# Side-chain swaps in an antibody Fv against a nuclear transport factor 2 family protein

The target was a nuclear transport factor 2 family protein from Pseudomonadota.

Target sequence: MTNFLSRWHKSIEDKIVDSTMMVDEVEFCSPLVYKPIIGVEMVTKYLIAANDVLNNPNFRYISEFTDQNKACLVFETKLDDIEVTGIDLIEWNDEEKMVKLSVFIRPFSALTKVGEHMSMKLNAMS

Starting Fv, numbered sequentially along each chain: VH: QVQLQQSGAELVRPGTSVKVSCKASGYTLKKAIMQWIKQRPGQGLEWIGVILTHNGRTDYNANFKGKATLTADKSSSIVYMQLSSLTSDDSAVYFCAREDPSETDAMDYWGQGTTLTVSS VL: DVVMTQTPLSLPVSLGDQASISCSSSQSVLNIVLGNMLHWYLQKPGQSPKLLIYKASNRFSGVPDRFSGSGSGTYFTLKISRVEAEDLGVYFCSQDYQEPLTFGGGTKLEIK

A model of the two together, with the target as the first chain:
């Protein structure tokens, strides 16, 4: 497990979003929006919301694949009795800071439910 | 205050290439989403493509693949659009526009436009 | 591609009139997270387009409150409660729900 991934797993366990783990121009690709979110301030806001929705007591990583500065982390969670399966595809730089996170979710009903919760959480944060 | 200043009008011959610049002032283009828009005289607006300045990624309208090439110089806060193999159909005003995803998710700042005339 | 249809193409008015412009899309432009990805721009003669209304109903900074936007999904309306000389020009709706970004054909607001 790389130094970055150890910090990542710690942050998930602690249920925090640590903006110091990201570059200033970090990119987040949501499964719900075609446009990427760019910049540590906005990405932190989105990840706080996603953490509240997905990183609930049912959340766990079930598989991890790594190659150099990239990792594919397969997760499971549950939302309103719907089982959610997803992938966090993470890329970091040689300074151990995240440059890109892409999230993928299946099935379609789970993605829809996540979207509903994300909309409510993001509206409450504004 | 964000301002986008485009390079001046161009009069060029068919078959040549042209490079239009779009320079941001009062703002660093490290995290910008920069759109390019074509407007022929008396006509509507047509999307050319987008460049993400943080990593140089581009996406293009199919009508402009092979015609337009977008690049960015992050250190100078300039984005460029190159148009190749020019024909009279390329005569138009070309705009760059910035998106601000933290506020509007829309093209909230536009350059003044660059008029391109392709004449034989 | 999402086709954006604006009506009318030309809207002659007298100063002080109310004006109404419609925009429809060939599919929904409502994003479950971001809302309606439909924006209105005004291009005055000799100028670049300027943002008026974003996400269907939000006035951009500096836009007078006589401008209002409404609608959701596939049908949207821009209204000007009392037209002033500075409001003359071509109005465009635009969607960025998905690529390619597309625009309505424009509505020219002009004096009778």
């Amino acid at each position: 497990m790389t130094n970055f991934l150890s910090r990542w797993h710690k942050s998930i366990e602690d249920k925090i979003v640590d903006s110091t783990m990201m570059v200033d121009e970090v990119e987040f690709c949501s499964p719900l929006v075609y446009k990427p979110i760019i910049g540590v301030e906005m990405v932190t806001k989105y990840l706080i919301a996603a953490n509240d929705v997905l990183n609930n007591p049912n959340f766990r990583y079930i598989s991890e694949f790594t190659d150099q500065n990239k990792a594919c982390l397969v997760f499971e969670t549950k939302l309103d009795d719907i089982e959610v399966t997803g992938i966090d595809l993470i890329e970091w730089n040689d300074e151990e800071k995240m440059v890109k996170l892409s999230v993928f979710i299946r099935p379609f009903s789970a993605l829809t439910k996540v979207g509903e919760h994300m909309s409510m959480k993001l509206n409450a944060m504004s | 205050q964000v301002q986008l200043q485009q390079s001046g009008a161009e009069l060029v011959r068919p078959g040549t290439s042209v490079k239009v610049s779009c320079k941001a002032s009062g703002y660093t283009l490290k995290k910008a989403i920069m759109q390019w828009i074509k407007q022929r005289p008396g006509q509507g607006l047509e999307w050319i493509g987008v460049i993400l300045t943080h990593n140089g990624r581009t996406d293009y309208n199919a009508n402009f693949k092979g015609k337009a090439t977008l690049t960015a110089d992050k250190s100078s806060s300039i984005v460029y659009m190159q148009l190749s193999s020019l024909t009279s159909d390329d005569s138009a005003v070309y705009f760059c526009a910035r998106e601000d995803p933290s506020e509007t998710d829309a093209m909230d700042y536009w350059g003044q436009g660059t008029t391109l005339t392709v004449s034989s | 591609d999402v086709v954006m249809t604006q009506t009318p193409l030309s809207l002659p008015v007298s100063l002080g009139d109310q004006a109404s412009i419609s925009c429809s899309s060939s599919q929904s432009v409502l994003n479950i997270v971001l809302g309606n990805m439909l924006h209105w721009y005004l291009q005055k003669p000799g100028q670049s387009p300027k943002l008026l209304i974003y996400k269907a109903s939000n006035r951009f900074s500096g836009v007078p409150d006589r401008f209002s936007g409404s609608g959701s999904g596939t049908y949207f309306t821009l209204k000007i409660s009392r037209v002033e000389a500075e409001d003359l020009g071509v109005y465009f709706c635009s969607q960025d729900y998905q690529e390619p970004l597309t625009f309505g054909g424009g509505t020219k607001l002009e004096i009778k």

All structures and effects on binding described here were computed, and none was measured.

## VH T28S/E99L

The VH T28S/E99L variant had a higher predicted affinity than the starting design. In CDR-H3, Glu99 had formed a salt bridge with Lys35 in a target loop, whereas leucine packed against that lysine. VL Asp96 kept its own salt bridge to Lys35 and gained a hydrogen bond to target Tyr34. One carboxylate may therefore have sufficed, leaving leucine to cover the lysine's aliphatic stem. Position 28 in CDR-H1 made no lasting contact either way, although its effect was not isolated. Both swaps were carried forward as the best design so far.

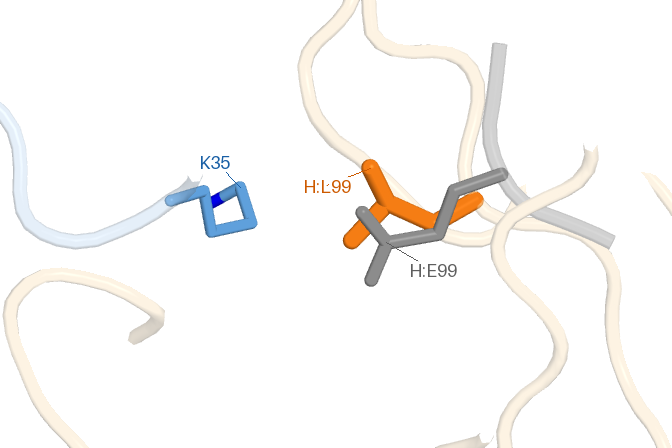
VH E99L beside target Lys35, with the old side chain in gray, the new one in orange and target residues in blue. In every panel, a dashed line is a polar contact in that particular model; the discussion ignores those that don't recur across predictions.

## VL D96I/Y97N/L101Q

With VL D96I/Y97N/L101Q in CDR-L3, predicted affinity fell far below that of the best design so far. Asp96 had engaged target Tyr34 and Lys35, while Tyr97 and Leu101 only grazed Tyr34. The variant could not be placed reliably on the target, so its contacts were unknown. Removal of the carboxylate was a plausible cause, and the swaps were discarded.

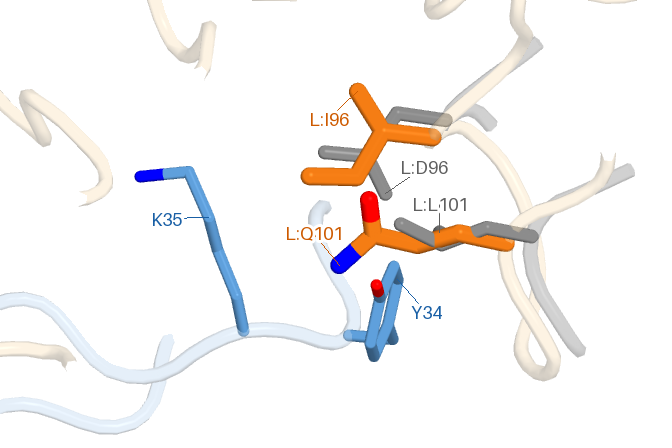
VL D96I and L101Q with target Tyr34 and Lys35.

## VH K31Y and VL D96E

Combining VH K31Y with VL D96E also gave a much lower predicted affinity. In CDR-H1, tyrosine preserved the packing on target Glu25 and Ile38 and reached Gly39, but lost the lysine's salt bridge to Asp24. At VL 96, glutamate made a backbone hydrogen bond with target Lys35 in place of the aspartate's salt bridge and Tyr34 contacts. Side-chain length might thus matter as well as charge, though either swap could have caused the loss. Neither was kept.

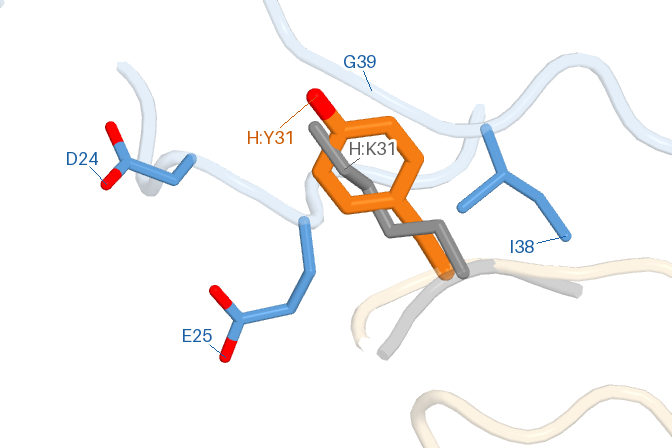
VH K31Y with target Asp24, Glu25, Ile38 and Gly39.

## VH L99D/S102D and VL I32M

VH L99D/S102D with VL I32M lowered predicted affinity and was not retained. VH Asp99 restored a salt bridge to target Lys35, but VL Asp96 lost its hydrogen bond to Tyr34, and VH Lys31 its bridge to Asp24. VH Asp102 lay against target Met42 as serine had, perhaps bringing unwelcome negative charge near Glu41. In CDR-L1, methionine gained target Leu32 and gave up Glu116.

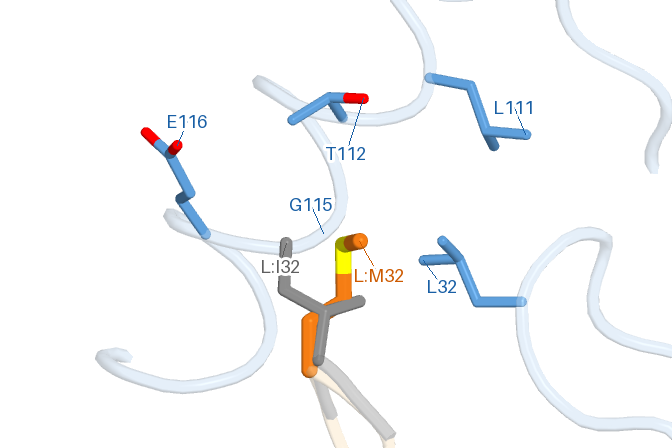
VL I32M with target Leu32, Leu111, Thr112, Gly115 and Glu116.

## VH H54I and VL I32Q/V33G

For VH H54I with VL I32Q/V33G, predicted affinity dropped sharply, and the swaps were abandoned. His54 in CDR-H2 had rested on target Glu25 and Ile38 and hydrogen-bonded to Glu27, which isoleucine's side chain cannot do. The VL swaps removed nonpolar groups from beside target Leu32 and the helix bearing Thr112, Gly115 and Glu116. No dependable model of the complex emerged to show which loss mattered.

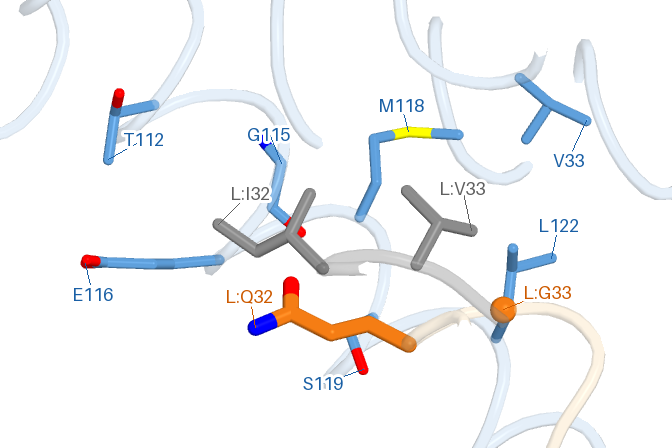
VL I32Q/V33G with target Val33, Thr112, Gly115, Glu116, Met118, Ser119 and Leu122.

## VH K31I/M107L

VH K31I/M107L left predicted affinity essentially unchanged. Ile31 gave up the salt bridge to target Asp24 but packed against Glu25, Ile38 and Gly39, suggesting that nonpolar contact could substitute for the charge pair. Position 107 in CDR-H3 had no persistent contact before or after. The best design so far remained VH T28S/E99L.

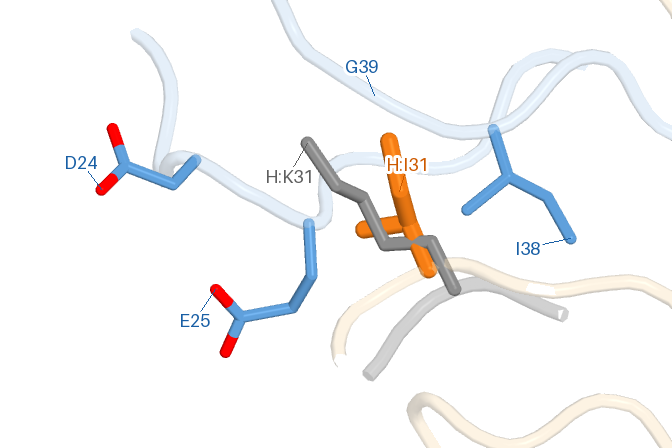
VH K31I with target Asp24, Glu25, Ile38 and Gly39.

## VH K31I/P101Q/S102K

VH K31I/P101Q/S102K raised predicted affinity. In CDR-H3, Pro101 had only brushed target Met42, whereas glutamine hydrogen-bonded to the backbone of target Pro36 and Ile38. Lys102 kept the serine's contact with Met42 and added a salt bridge to Glu41 in the same target helix. Ile31 packed as in the preceding variant, where it had brought no evident gain, so the CDR-H3 pair probably accounted for the improvement. All three swaps were carried into the new best design so far.

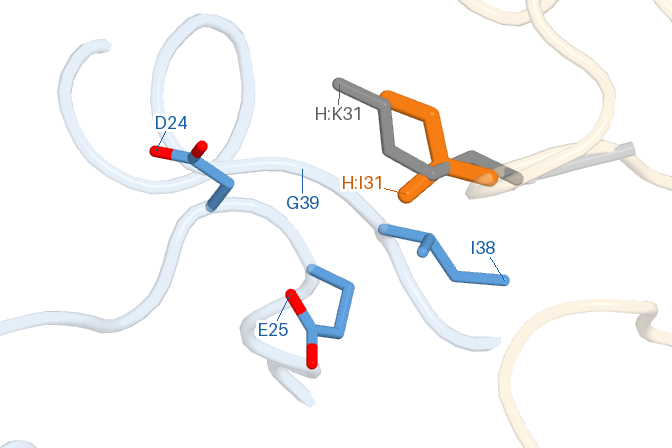
VH K31I with target Asp24, Glu25, Ile38 and Gly39.

## VH Q101N and VL V33I

Adding VH Q101N and VL V33I produced a lower predicted affinity. The shorter asparagine still bonded to the backbone of target Ile38 but no longer reached Pro36. VL Ile33 extended the valine's packing on target Leu32, Val33 and Gly115 to Met118, Ser119 and Leu122. That broader contact either failed to offset the lost bond or itself crowded the helix, and both swaps were dropped.

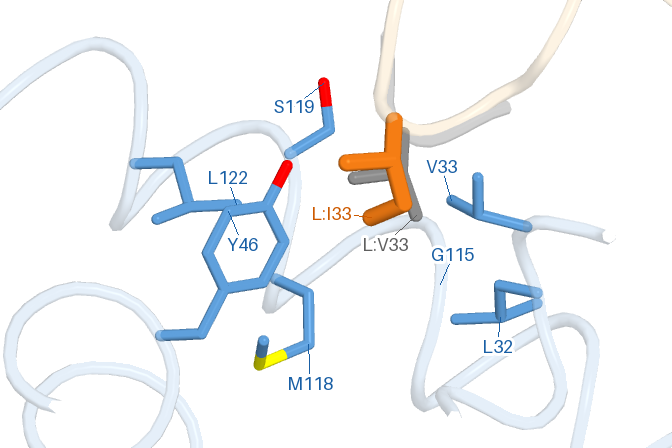
VL V33I with target Leu32, Val33, Tyr46, Gly115, Met118, Ser119 and Leu122.

## VH R57Q/L99R

The VH R57Q/L99R variant likewise had a lower predicted affinity and was set aside. In CDR-H2, Arg57 had paired with target Glu27 while lying near the like-charged Lys100; glutamine made no stable contact. Arg99 placed positive charge beside target Lys35, a likely source of repulsion, and VH Gln101 lost its bond to the Pro36 backbone.

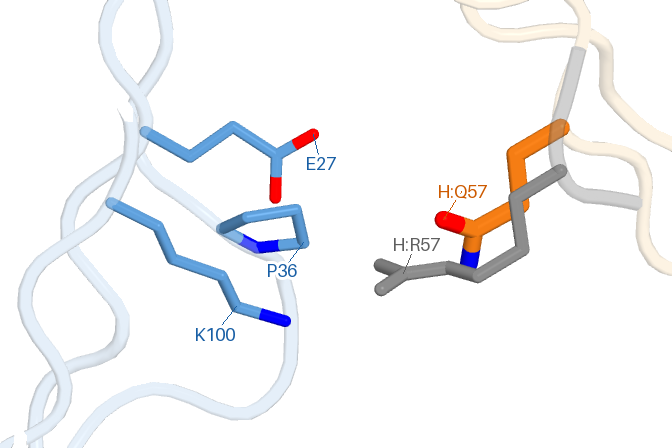
VH R57Q with target Glu27, Pro36 and Lys100.

## VH N55L and VL L34F

After VH N55L and VL L34F, predicted affinity was much lower, and neither swap was kept. CDR-H2 position 55 scarcely met target Glu27 with either side chain. In CDR-L1, phenylalanine retained the leucine's contact with target Val33 and reached Tyr46. However, VH Lys102 lost its packing on target Met42, and VL Val33 its packing on target Val33. The ring may have displaced its neighbors, although an effect of Leu55 on loop shape was also possible.

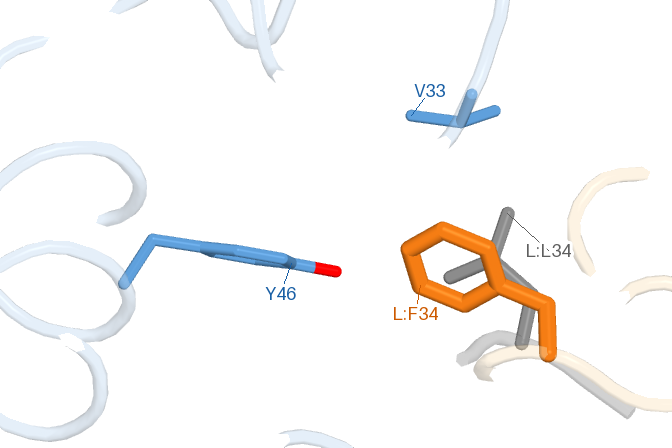
VL L34F with target Val33 and Tyr46.

## VL I32H/D96L

VL I32H/D96L caused a large fall in predicted affinity and was rejected. Isoleucine had covered target Leu32, Thr112, Gly115 and Glu116, but histidine touched only Gly115. Leu96 lost the aspartate's hydrogen bond to target Tyr34 and its salt bridge to Lys35. VH Asp105 paired with that lysine instead, apparently without making up for the combined losses.

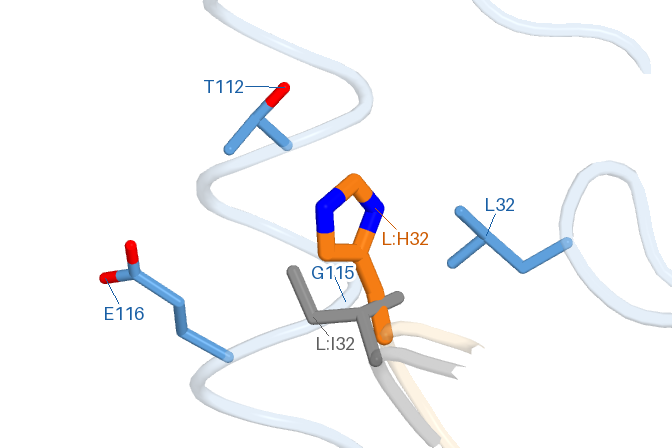
VL I32H with target Leu32, Thr112, Gly115 and Glu116.

## VH I31Y/Q101N

With VH I31Y/Q101N, predicted affinity was far lower, so the pair was not adopted. Tyr31 added target Asp24 to the isoleucine's contacts, while Asn101 again missed the Pro36 backbone. The decline exceeded that of the earlier Q101N variant, hinting that a bulky ring suited position 31 poorly, although the contacts did not show why.

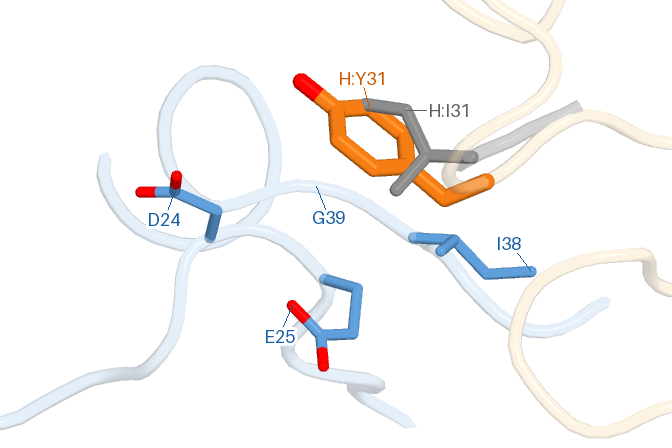
VH I31Y with target Asp24, Glu25, Ile38 and Gly39.

## VH I31L/R57E and VL L34Y

VH I31L/R57E with VL L34Y reduced predicted affinity and went no further. VH Leu31 touched the same target residues as isoleucine, while Glu57 replaced the salt bridge to target Glu27 with a like-charge approach. VL Tyr34 reached target Tyr46 and, as with phenylalanine, the contact between VL Val33 and target Val33 disappeared. Either repulsion or bulk could have explained the result.

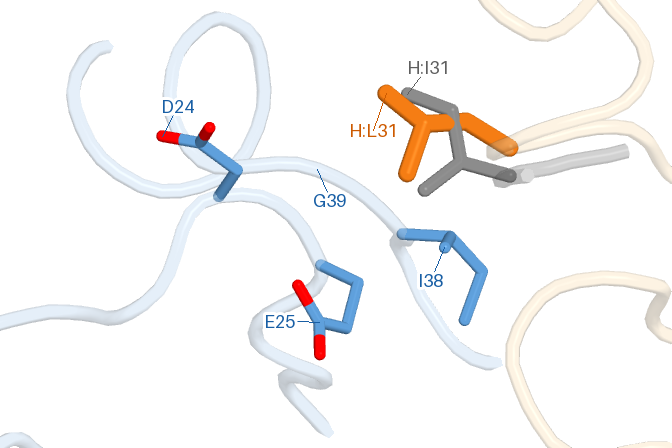
VH I31L with target Asp24, Glu25, Ile38 and Gly39.

## VH R57M and VL I32L

Pairing VH R57M with VL I32L made no appreciable difference to predicted affinity. Methionine lost the salt bridge to target Glu27 but also removed the positive charge near Lys100, effects that may have cancelled. VL Leu32 preserved the isoleucine's contacts except with target Glu116. The best design so far stayed as it was.

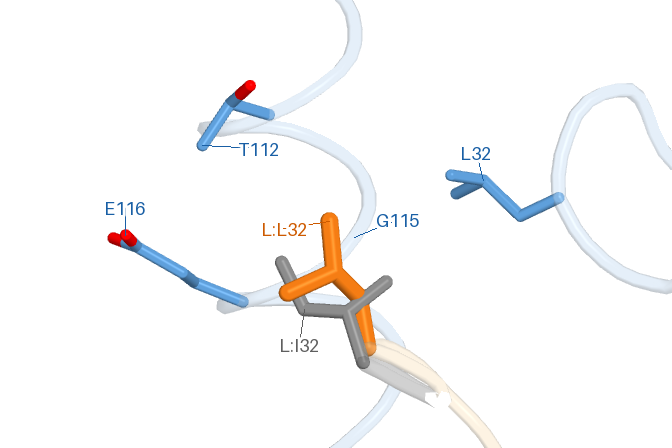
VL I32L with target Leu32, Thr112, Gly115 and Glu116.

## VH H54F and VL L34Y

VH H54F together with VL L34Y lowered predicted affinity greatly, and both were discarded. VH Phe54 kept the histidine's packing on target Glu25 and Ile38 but could not hydrogen-bond to Glu27. VL Tyr34 hydrogen-bonded to target Tyr46, yet VH Lys102 and VL Val33 lost the same packing as in the L34F variant. The fall was steeper than in the previous L34Y variant, consistent with a role for the histidine's polar ring.

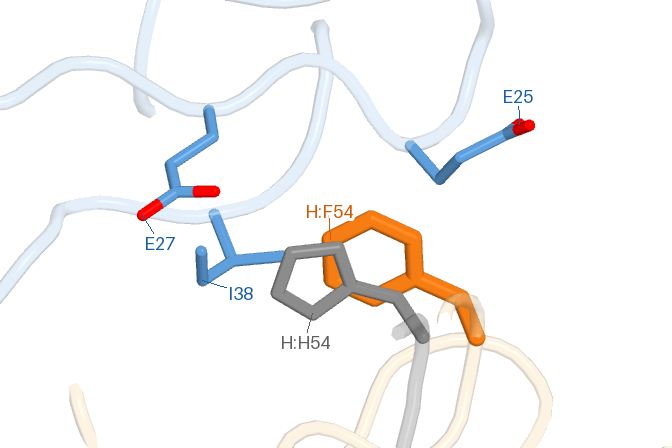
VH H54F with target Glu25, Glu27 and Ile38.

## VH R57E and VL Y97F

For VH R57E with VL Y97F, predicted affinity stayed about level, and the best design so far was retained. VL position 97 remained marginal to target Tyr34 without its hydroxyl. VH Glu57 again sat near target Glu27, so even charge reversal appeared tolerable. This suggested that the earlier losses involving position 57 came mainly from the accompanying swaps.

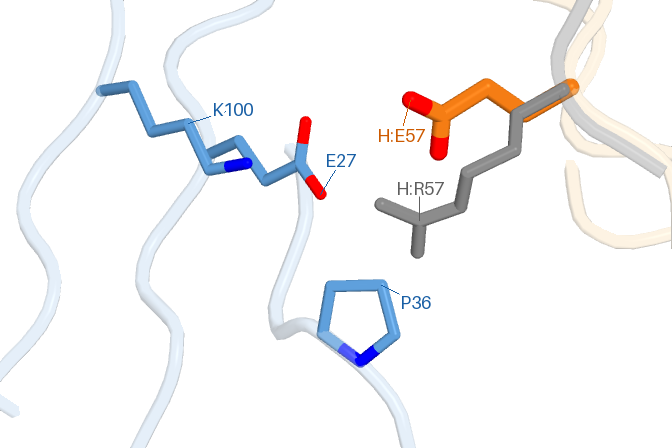
VH R57E with target Glu27, Pro36 and Lys100.

## VH I33Y/R57N and VL D96Y

VH I33Y/R57N with VL D96Y gave a much lower predicted affinity and was not kept. In CDR-H1, Tyr33 maintained the isoleucine's contact with target Ile38, reached Lys35 and hydrogen-bonded to the Pro36 backbone, apparently at the expense of VH Gln101. VH Asn57 no longer engaged the target. VL Tyr96 merely packed on target Lys35, losing the salt bridge and the hydrogen bond to Tyr34, which probably contributed to the decline.

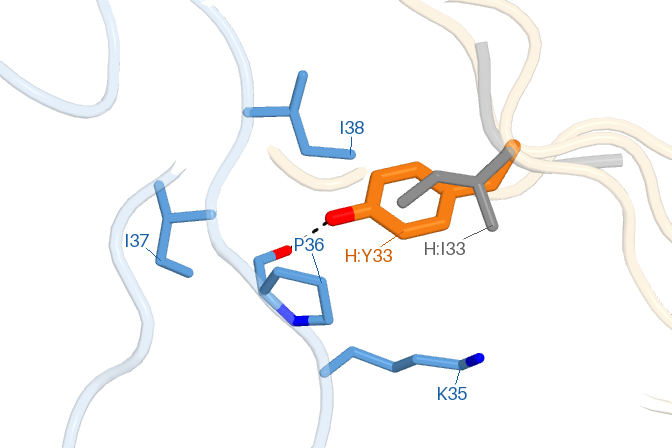
VH I33Y with target Lys35, Pro36, Ile37 and Ile38.

## The resulting design and the target's preferences

The best design overall carried VH T28S/K31I/E99L/P101Q/S102K with an unchanged VL. Its interface was modelled with confidence, and its predicted affinity was far higher than that of the starting Fv.

Final Fv: VH: QVQLQQSGAELVRPGTSVKVSCKASGYSLKIAIMQWIKQRPGQGLEWIGVILTHNGRTDYNANFKGKATLTADKSSSIVYMQLSSLTSDDSAVYFCARLDQKETDAMDYWGQGTTLTVSS VL: DVVMTQTPLSLPVSLGDQASISCSSSQSVLNIVLGNMLHWYLQKPGQSPKLLIYKASNRFSGVPDRFSGSGSGTYFTLKISRVEAEDLGVYFCSQDYQEPLTFGGGTKLEIK

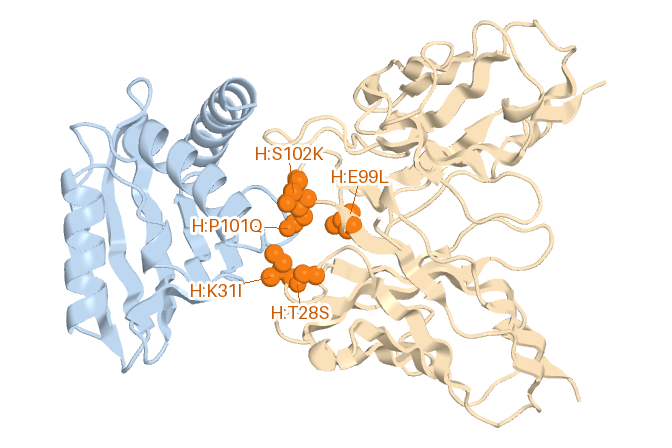
The final complex, with the target in pale blue, the binder in pale orange and side chains that differ from the start as orange spheres.

The interface centered on the target loop from Leu32 to Gly39. Although swaps were never tested singly, the predictions favored aspartate at VL 96 to engage target Tyr34 and Lys35, with leucine at VH 99 against the lysine's stem. They also favored glutamine at VH 101 to reach the loop backbone, lysine at VH 102 beside target Glu41, and histidine at VH 54 beside Glu27. Aliphatic side chains suited VH 31 and 33 around target Ile38, and VL 32 to 34 around target Leu32, Val33 and the Gly115 helix. VH 57 appeared permissive.

The predictions argued against replacing VL Asp96 or VH His54, shortening VH Gln101, charging VH 99, making VL 32 polar, or placing aromatic rings at VH 31 or VL 34. Those rings reached more of the target, yet every variant carrying one had a lower predicted affinity.